Target, the RsbT co-antagonist protein RsbRD N-terminal domain-containing protein from bacteria: MIVTTRLVRLIETHAAPLTERLAGRLRTDPRTAAYRRLDDREIRSRTERVYRNLGLWLDQASDERVEAEYLQLGRERRRGGIPLSHVVAALLLTRRTLWEFVESEAAGDTALDLRQQLDLELLVVRFFDRAIYHTIRGYEAA

Starting nanobody binder, numbered sequentially along the chain: DVQLQASGGGSVQAGGSLRLSCVASQNIDDFISFGWYRQVPGSQRERVALIVEEQLIYAGSVEGRFTISRDNAKNSIYLQMNNLKPEDSAVYYCRAKNKNTYWGQGTQVTVSS

The predicted pose of the binder on its target:
């Protein structure tokens, strides 16, 4: 079952500007300095796929898809000589960019809207916990 | 209703090879993942090899020795098992997953010292 809420759809429809914001941060943040060496179009494509398909990635039915994708990401970054700390920092910036958008765009002053934000936060935490774990596994196995 | 038919098990000496096959009753592109699990008596099933869309995942104990592949025209996946060890002896199960999980019947693999 694909996760669908108002907030998830809002993020997905803003995938392009979120991707631009994240790409800018990856190029300028010292914690991801090695990302300047990577193909910008590849980074943007991968990032936009996450934001544009967020409901799919948050769905537990996609757990094996998440495992496979992030194992592969870890392998690719190791082979590309990107330090693991930079890879993890990039994933953390991806999550932070997403959550800052939610905070800035959500009309979250009602109990229902707050419930939707809390439910989304739990799903987002779960997704990024798994993404980071499998990225490290893929990195270590490369 | 999805049916999975596994075959190709048997007995072999250590160092030998076997090839398992699994035929699905529908197009294998309909599944998120497709692959093989194994079980020894008294243990839970463990993942051996999995195709997830275009990505492959192998258990560490079989990586480099086993190869999973697929043939979409035959709605089939295969597990080529080389350099078999006694530890590989188990019942092997084909598994497919979309929103539901489907299992084939097992096929016994026995590897003698």
């Amino acid at each position: 079952m694909i996760v669908t809420t108002r907030l998830v759809r809002l993020i997905e429809t803003h995938a392009a500007p979120l991707t631009e914001r994240l790409a800018g941060r990856l190029r300028t943040d010292p914690r991801t300095a090695a990302y300047r060496r990577l193909d910008d179009r590849e980074i943007r494509s991968r990032t936009e796929r996450v934001y544009r398909n967020l409901g799919l990635w948050l769905d537990q039915a996609s757990d094996e898809r998440v495992e496979a994708e992030y194992l592969q990401l870890g392998r690719e970054r190791r082979r590309g000589g990107i330090p693991l700390s930079h890879v993890v920092a990039a994933l953390l910036l991806t999550r932070r960019t997403l959550w800052e958008f939610v905070e800035s765009e959500a009309a979250g002053d009602t109990a229902l809207d707050l419930r939707q934000q809390l439910d989304l936060e739990l799903l987002v935490v779960r997704f990024f916990d798994r993404a980071i774990y499998h990225t490290i596994r893929g990195y270590e196995a490369a | 209703d999805v049916q999975l038919q596994a075959s190709g098990g048997g007995s072999v000496q250590a160092g030998g090879s076997l090839r398992l096959s699994c035929v699905a009753s529908q197009n294998i592109d309909d599944f998120i993942s497709f692959g093989w699990y194994r079980q020894v008596p008294g243990s839970q099933r463990e993942r051996v090899a999995l195709i997830v869309e275009e990505q492959l995942i192998y258990a560490g104990s079989v990586e480099g020795r086993f190869t999973i592949s697929r043939d979409n025209a035959k709605n089939s996946i295969y597990l080529q098992m080389n350099n078999l060890k006694p530890e590989d002896s188990a019942v092997y199960y084909c598994r497919a997953k979309n929103k539901n999980t489907y299992w084939g019947q097992g096929t016994q693999v026995t590897v003698s010292s």

All structures and binding outcomes here are computed, and none has been measured.

## Round 1

For the binder mutation E53R, predicted binding is much lower than that of the starting parent sequence. E53, in CDR2, lies against target R65 and forms a salt bridge with it, whereas the variant cannot be placed reliably. Reversing the charge probably turns that attraction into repulsion.

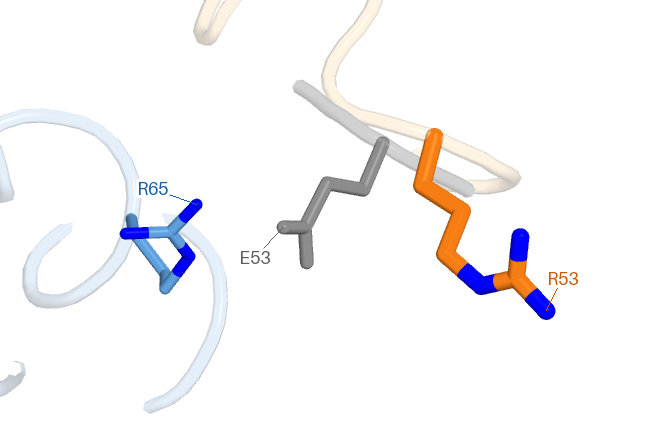
E53R near target R65, with the variant overlaid on the parent pose (old side chain gray, new orange, target residues blue). Dashes in these pictures mark polar contacts in a single prediction; the text goes by what most predictions agree on, which may be fewer bonds.

## Round 2

The L50F/R95S variant is predicted to bind far more weakly than the parent sequence. Both original residues meet target E64, L50 (CDR2) through packing and R95 (CDR3) through a salt bridge. No dependable binding mode emerges. Serine cannot supply the charge and phenylalanine may crowd the site, but their effects are not separated.

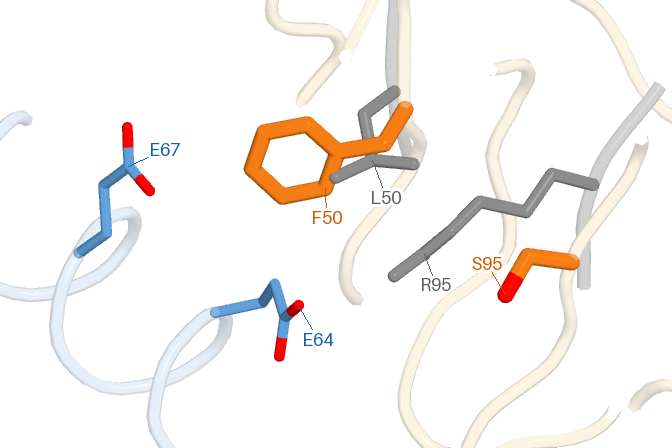
L50F/R95S with target E64 and E67.

## Round 3

Against the target, Q55Y/R95L performs much worse than the parent sequence in the prediction. Q55 in CDR2 rests on target A68 and Q72, and the variant's placement is unresolved. Leucine cannot preserve the R95 salt bridge to target E64, which may explain the loss whether or not tyrosine fits.

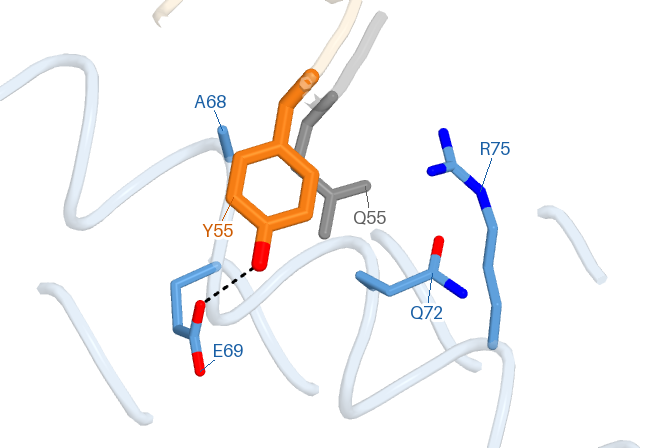
Q55Y with target A68, E69, Q72 and R75.

## Round 4

With I32S/L50V/I57L/R95F, modelled binding worsens. In the parent, I32 (CDR1) grazes target A61 and R65, L50 and R95 engage target E64, and I57 (CDR2) covers target E67, A68 and L71. The variant docks differently: S32 meets target L122, V50 brushes target E121, L57 meets target W99 and F95 meets target L118. These largely nonpolar contacts apparently do not compensate for the original ones.

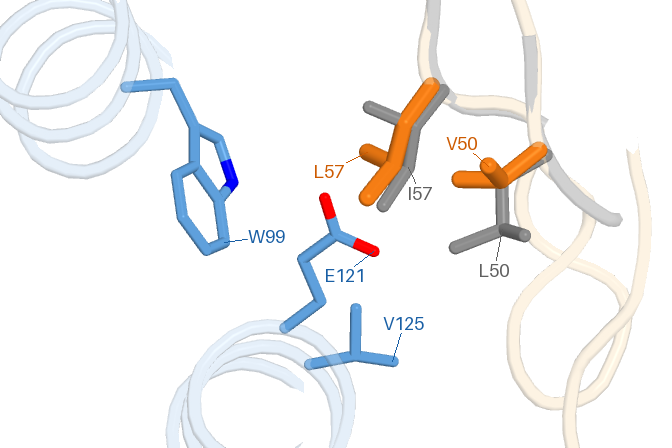
I57L and L50V with target W99, E121 and V125, the parent binder overlaid on the new pose.

## Round 5

Given L50V/L56P, the variant is expected to fall far short of the parent sequence. L50 contacts target E64, while L56 in CDR2 only skims target R75. The mutant has no well-defined docking position. Valine shortens the reach toward E64, and proline may distort the backbone between the contacting residues Q55 and I57.

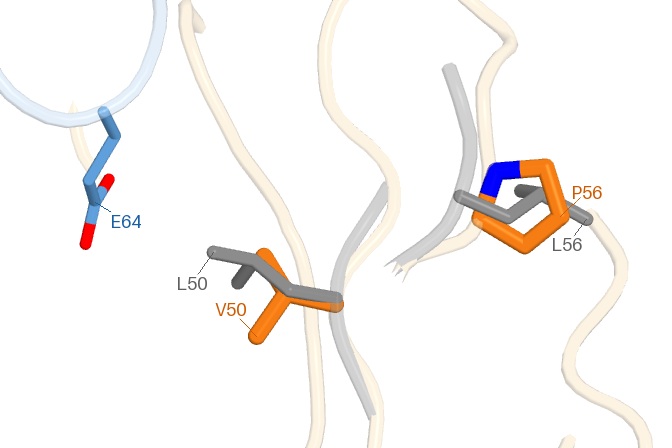
L50V/L56P near target E64, overlaid on the parent pose.

## Round 6

K99R raises predicted affinity relative to the parent sequence. K99 in CDR3 makes no persistent contact, but R99 lies against target M1 and forms a salt bridge with target D59, both in loops. The charge is unchanged, so the gain probably reflects arginine's longer reach and broad guanidinium group. K99R is carried forward.

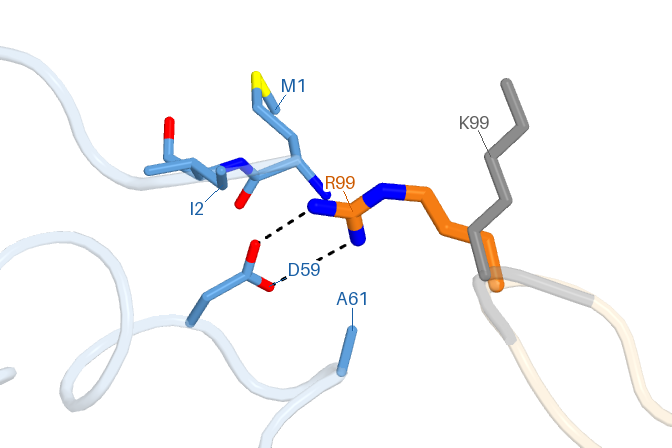
K99R with target M1, I2, D59 and A61.

## Round 7

For E53Q/L56F/I57A/R99K, predicted binding is much lower, and no reliable complex forms in the model. Glutamine removes the charge paired with target R65, alanine trims the side chain covering target E67, A68 and L71, and lysine undoes the previous gain. Any of these could contribute, as could the ring at the peripheral position 56.

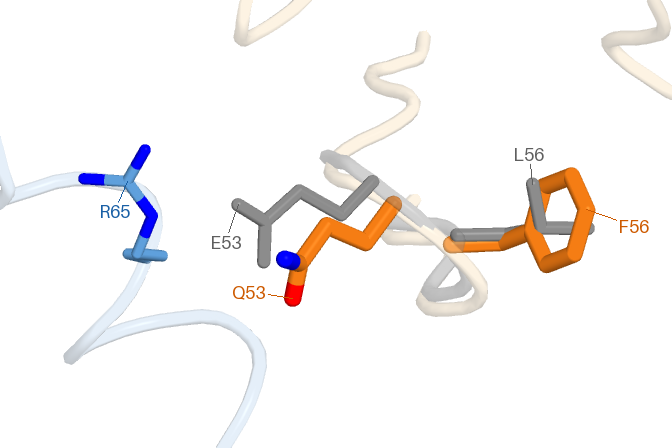
E53Q and L56F near target R65, overlaid on the parent pose.

## Round 8

The L50K/V52K/K97R/R99K variant is predicted to bind far more weakly than the parent sequence. L50 and K97 (CDR3) contact target E64, and V52 (CDR2) sits against target E64, R65 and A68. The variant's orientation is uncertain. Although the site is acidic overall, lysines may fit poorly where nonpolar side chains lay against the helix, especially beside R65. The R99 reversion also confounds the comparison.

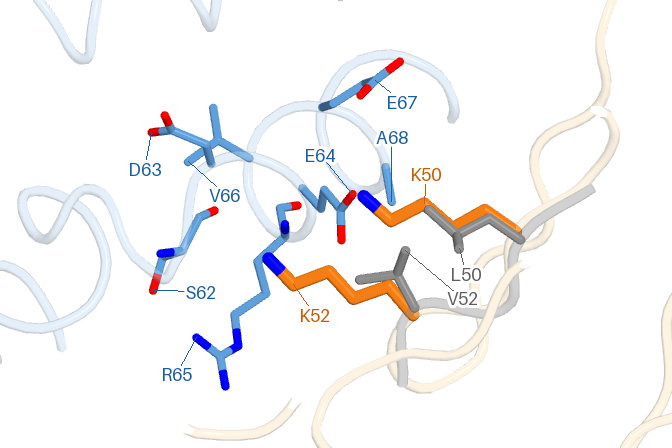
V52K and L50K along target S62 to A68, overlaid on the parent pose.

## Round 9

V52I/E53D/L56I/I57F performs much worse than the parent sequence in the prediction. These CDR2 positions span the target helix from E64 to L71, with L56 marginally near target R75, and the variant cannot be docked convincingly. Each mutation keeps the general chemistry, so shape is the likelier problem, perhaps the added bulk at 52 or 57.

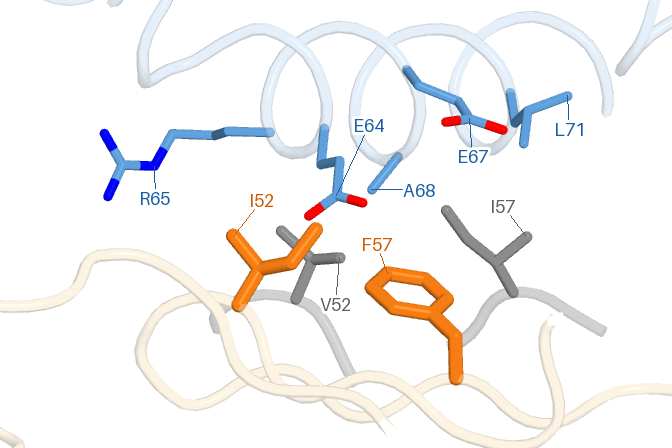
V52I and I57F with target E64, R65, E67, A68 and L71.

## Round 10

With I32Q/R95D, modelled binding worsens sharply. The parent's I32 leans on target R65 and its R95 pairs with target E64, while the variant finds no credible placement. Aspartate would put a negative charge opposite E64, a plausible cause, although the polar residue at 32 may add to the loss.

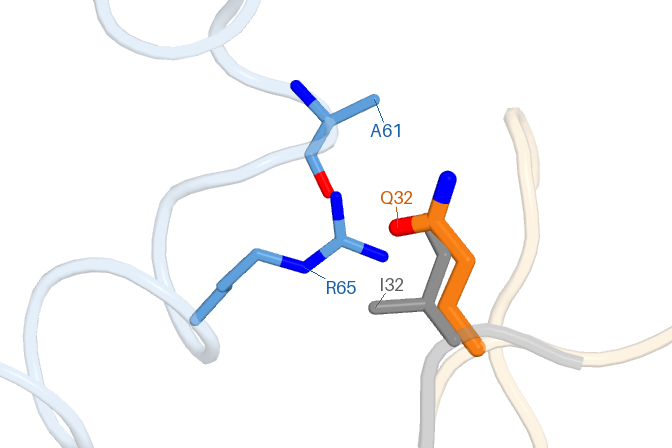
I32Q with target A61 and R65.

## Round 11

Given E53D/Q55H/L56I/N98T, the variant is expected to surpass the parent sequence. D53 retains the packing and salt bridge with target R65. H55 keeps glutamine's contacts with target A68 and Q72 and adds a hydrogen bond to target E69. I56 loses the faint contact with target R75, and position 98 (CDR3) has no lasting contact before or after.

The new hydrogen bond is a likely contributor, though it is not isolated. E53D and L56I also appeared in round 9, which points to V52I or I57F in that loss. All four of this round's mutations are carried forward.

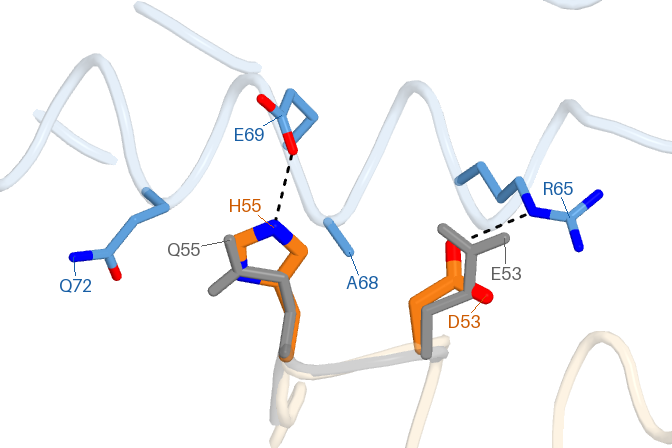
Q55H and E53D with target R65, A68, E69 and Q72.

## Round 12

E54G/H55F/I57L/T101N lowers predicted affinity relative to the parent sequence. F55 lies against target A68, E69 and Q72 but cannot form histidine's hydrogen bond to E69. L57 keeps target E67 and A68 but loses L71. Positions 54 (CDR2) and 101 (CDR3) make no regular contact in either design, so the changes at 55 and 57 offer the more direct explanation.

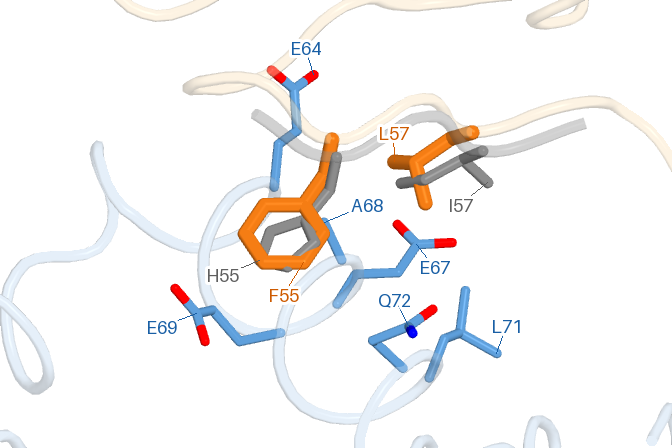
I57L and H55F with target E64, E67, A68, E69, L71 and Q72.

## Round 13

For I32V/S33I/D53N/R95S, predicted binding is much lower, with no trustworthy arrangement of the two chains. I32 has only glancing contacts, but S33 (CDR1) hydrogen-bonds to target E64, and D53 and R95 pair with target R65 and E64, respectively. Removing the hydroxyl and both charges probably dismantles this polar network.

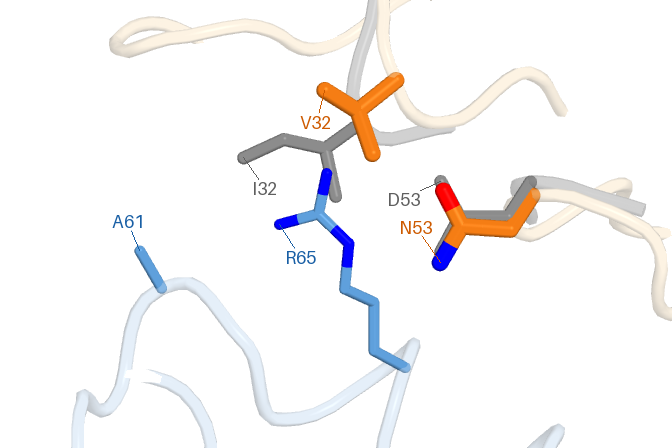
D53N and I32V with target A61 and R65, overlaid on the parent pose.

## Round 14

The I32V/S33Y/D53G/I57T variant is predicted to bind far more weakly than the parent sequence, and its position on the target is unclear. Tyrosine is probably too long to reproduce the S33 hydrogen bond to target E64. Glycine cannot pair with target R65, and threonine offers less nonpolar surface to target A68 and L71. The individual costs are unknown.

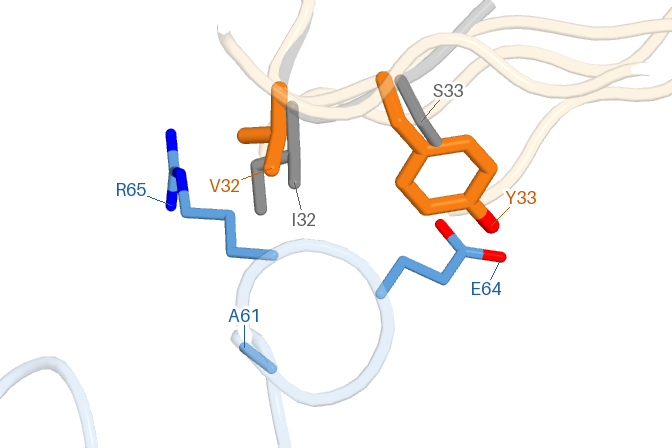
S33Y and I32V with target A61, E64 and R65, overlaid on the parent pose.

## Round 15

I28L/I57L performs better than the parent sequence in the prediction. L57 contacts the same target residues as isoleucine (E67, A68 and L71), and position 28 in CDR1 stays off the interface. Binder I32 now settles against target A61. A subtle adjustment of fit is possible, but the contacts do not show which mutation helps. Leucine at 57 is evidently acceptable here, despite its presence in rounds 4 and 12. Both mutations are carried forward.

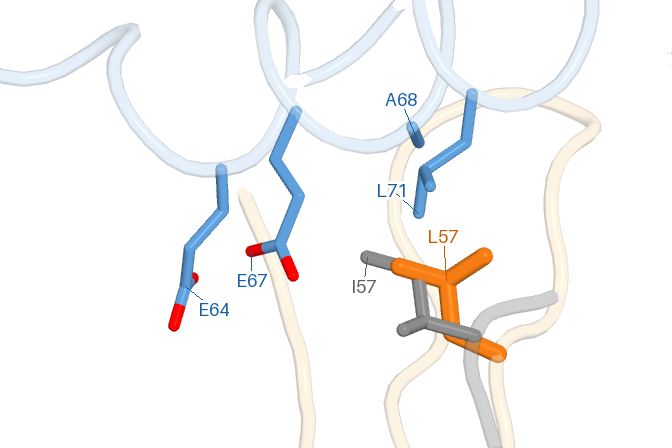
I57L with target E64, E67, A68 and L71.

## Round 16

With H55F/T98N, modelled binding worsens substantially. F55 preserves the packing with target A68, E69 and Q72 but loses the hydrogen bond to E69. Either residue at 98 only brushes target A61. Together with round 12, this suggests that histidine's polar ring matters more than packing alone, although H55F is never tested by itself.

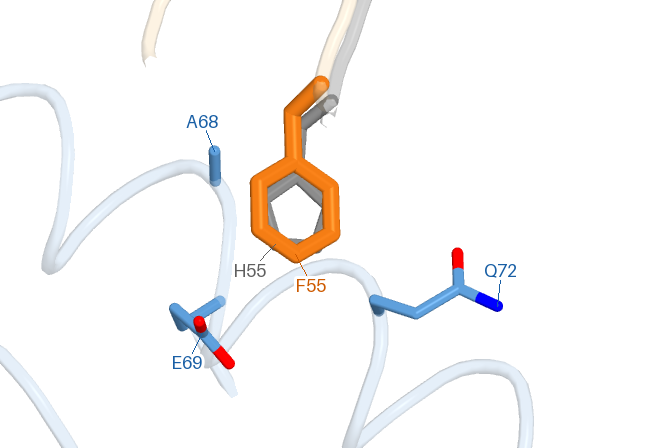
H55F with target A68, E69 and Q72.

## Round 17

Given H55N/L57N, the variant is expected to fall far short of the parent sequence, and no clear binding mode is found. Asparagine can donate a hydrogen bond, but at 55 it may lack the reach and surface to engage target A68, E69 and Q72. At 57 it puts a polar amide where leucine met target A68 and L71.

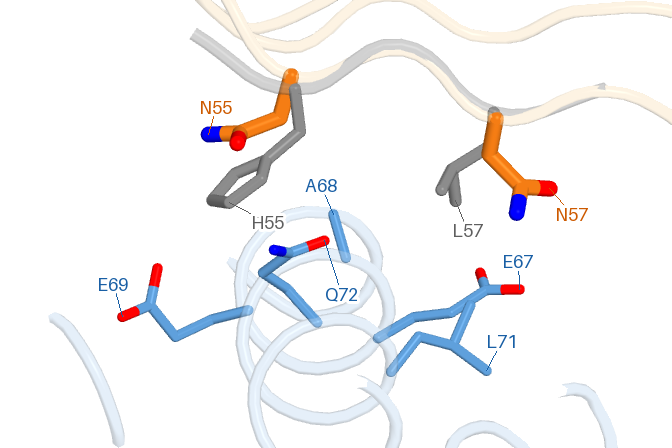
H55N/L57N with target E67, A68, E69, L71 and Q72, overlaid on the parent pose.

## Round 18

S33T/L50Y/V52L/R95Q greatly lowers predicted affinity relative to the parent sequence, and the complex is poorly defined. All four original residues contact target E64, and V52 also meets target R65. Larger side chains at 33, 50 and 52 may crowd this cluster, while glutamine removes the charge needed for the salt bridge.

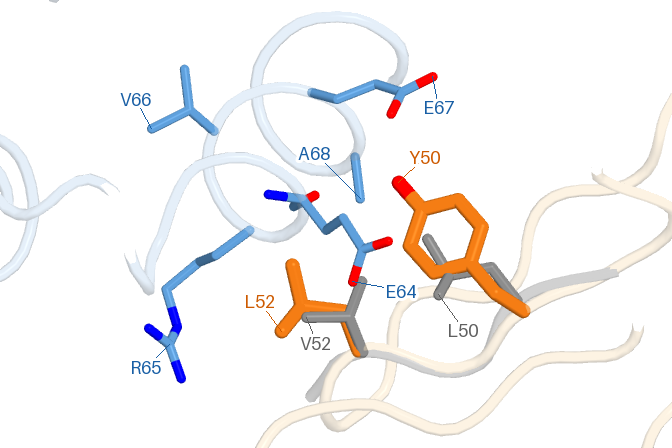
V52L and L50Y with target E64 to A68, overlaid on the parent pose.

## Final design

The best design comes from round 15 and carries I28L/E53D/Q55H/L56I/I57L/N98T/K99R. It has a confidently modelled interface and is predicted to bind far better than the starting nanobody.

Final sequence: DVQLQASGGGSVQAGGSLRLSCVASQNLDDFISFGWYRQVPGSQRERVALIVDEHILYAGSVEGRFTISRDNAKNSIYLQMNNLKPEDSAVYYCRAKTRNTYWGQGTQVTVSS

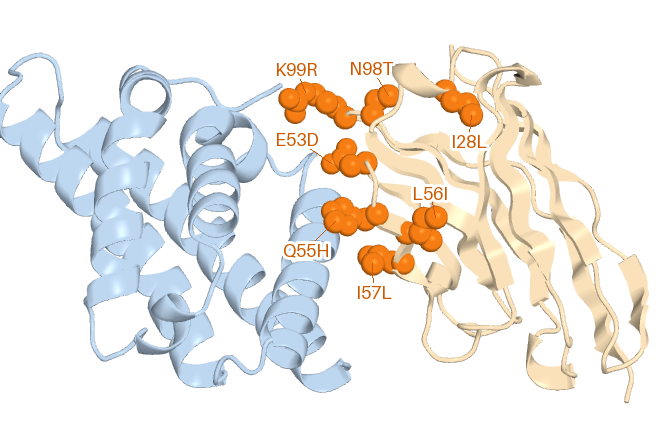
The final complex, with the target pale blue, the binder pale orange and side chains that differ from the start as orange spheres.

The predictions favor a binder that matches the charges along the target helix from E64 to Q72. Target E64 takes a salt bridge from binder R95 and a hydrogen bond from the small hydroxyl side chain of S33. Target R65 suits an acidic residue at binder 53, either aspartate or glutamate. Framework R47, never varied, pairs with target E67, and H55 combines packing with a hydrogen bond to target E69. In the adjoining loops, binder R99 pairs with target D59, contacts target M1 and A61, and hydrogen-bonds to the M1 backbone. K99R is the only gain traced to a single mutation.

Between these polar contacts, the models favor moderately sized aliphatic side chains: binder L50 and V52 against target E64 and R65, leucine or isoleucine at 57 against target E67, A68 and L71, and I32 against target A61.

The predictions disfavor reversing or removing the charge at binder 53 or 95, reverting R99, or replacing H55 with phenylalanine or asparagine. They also disfavor bulkier residues at 33, 50 and 52, lysines at 50 and 52, and small, polar or aromatic residues at 57. Apart from E53R and the K99R comparison, these cautions rest on combined mutations and are less certain for any one position.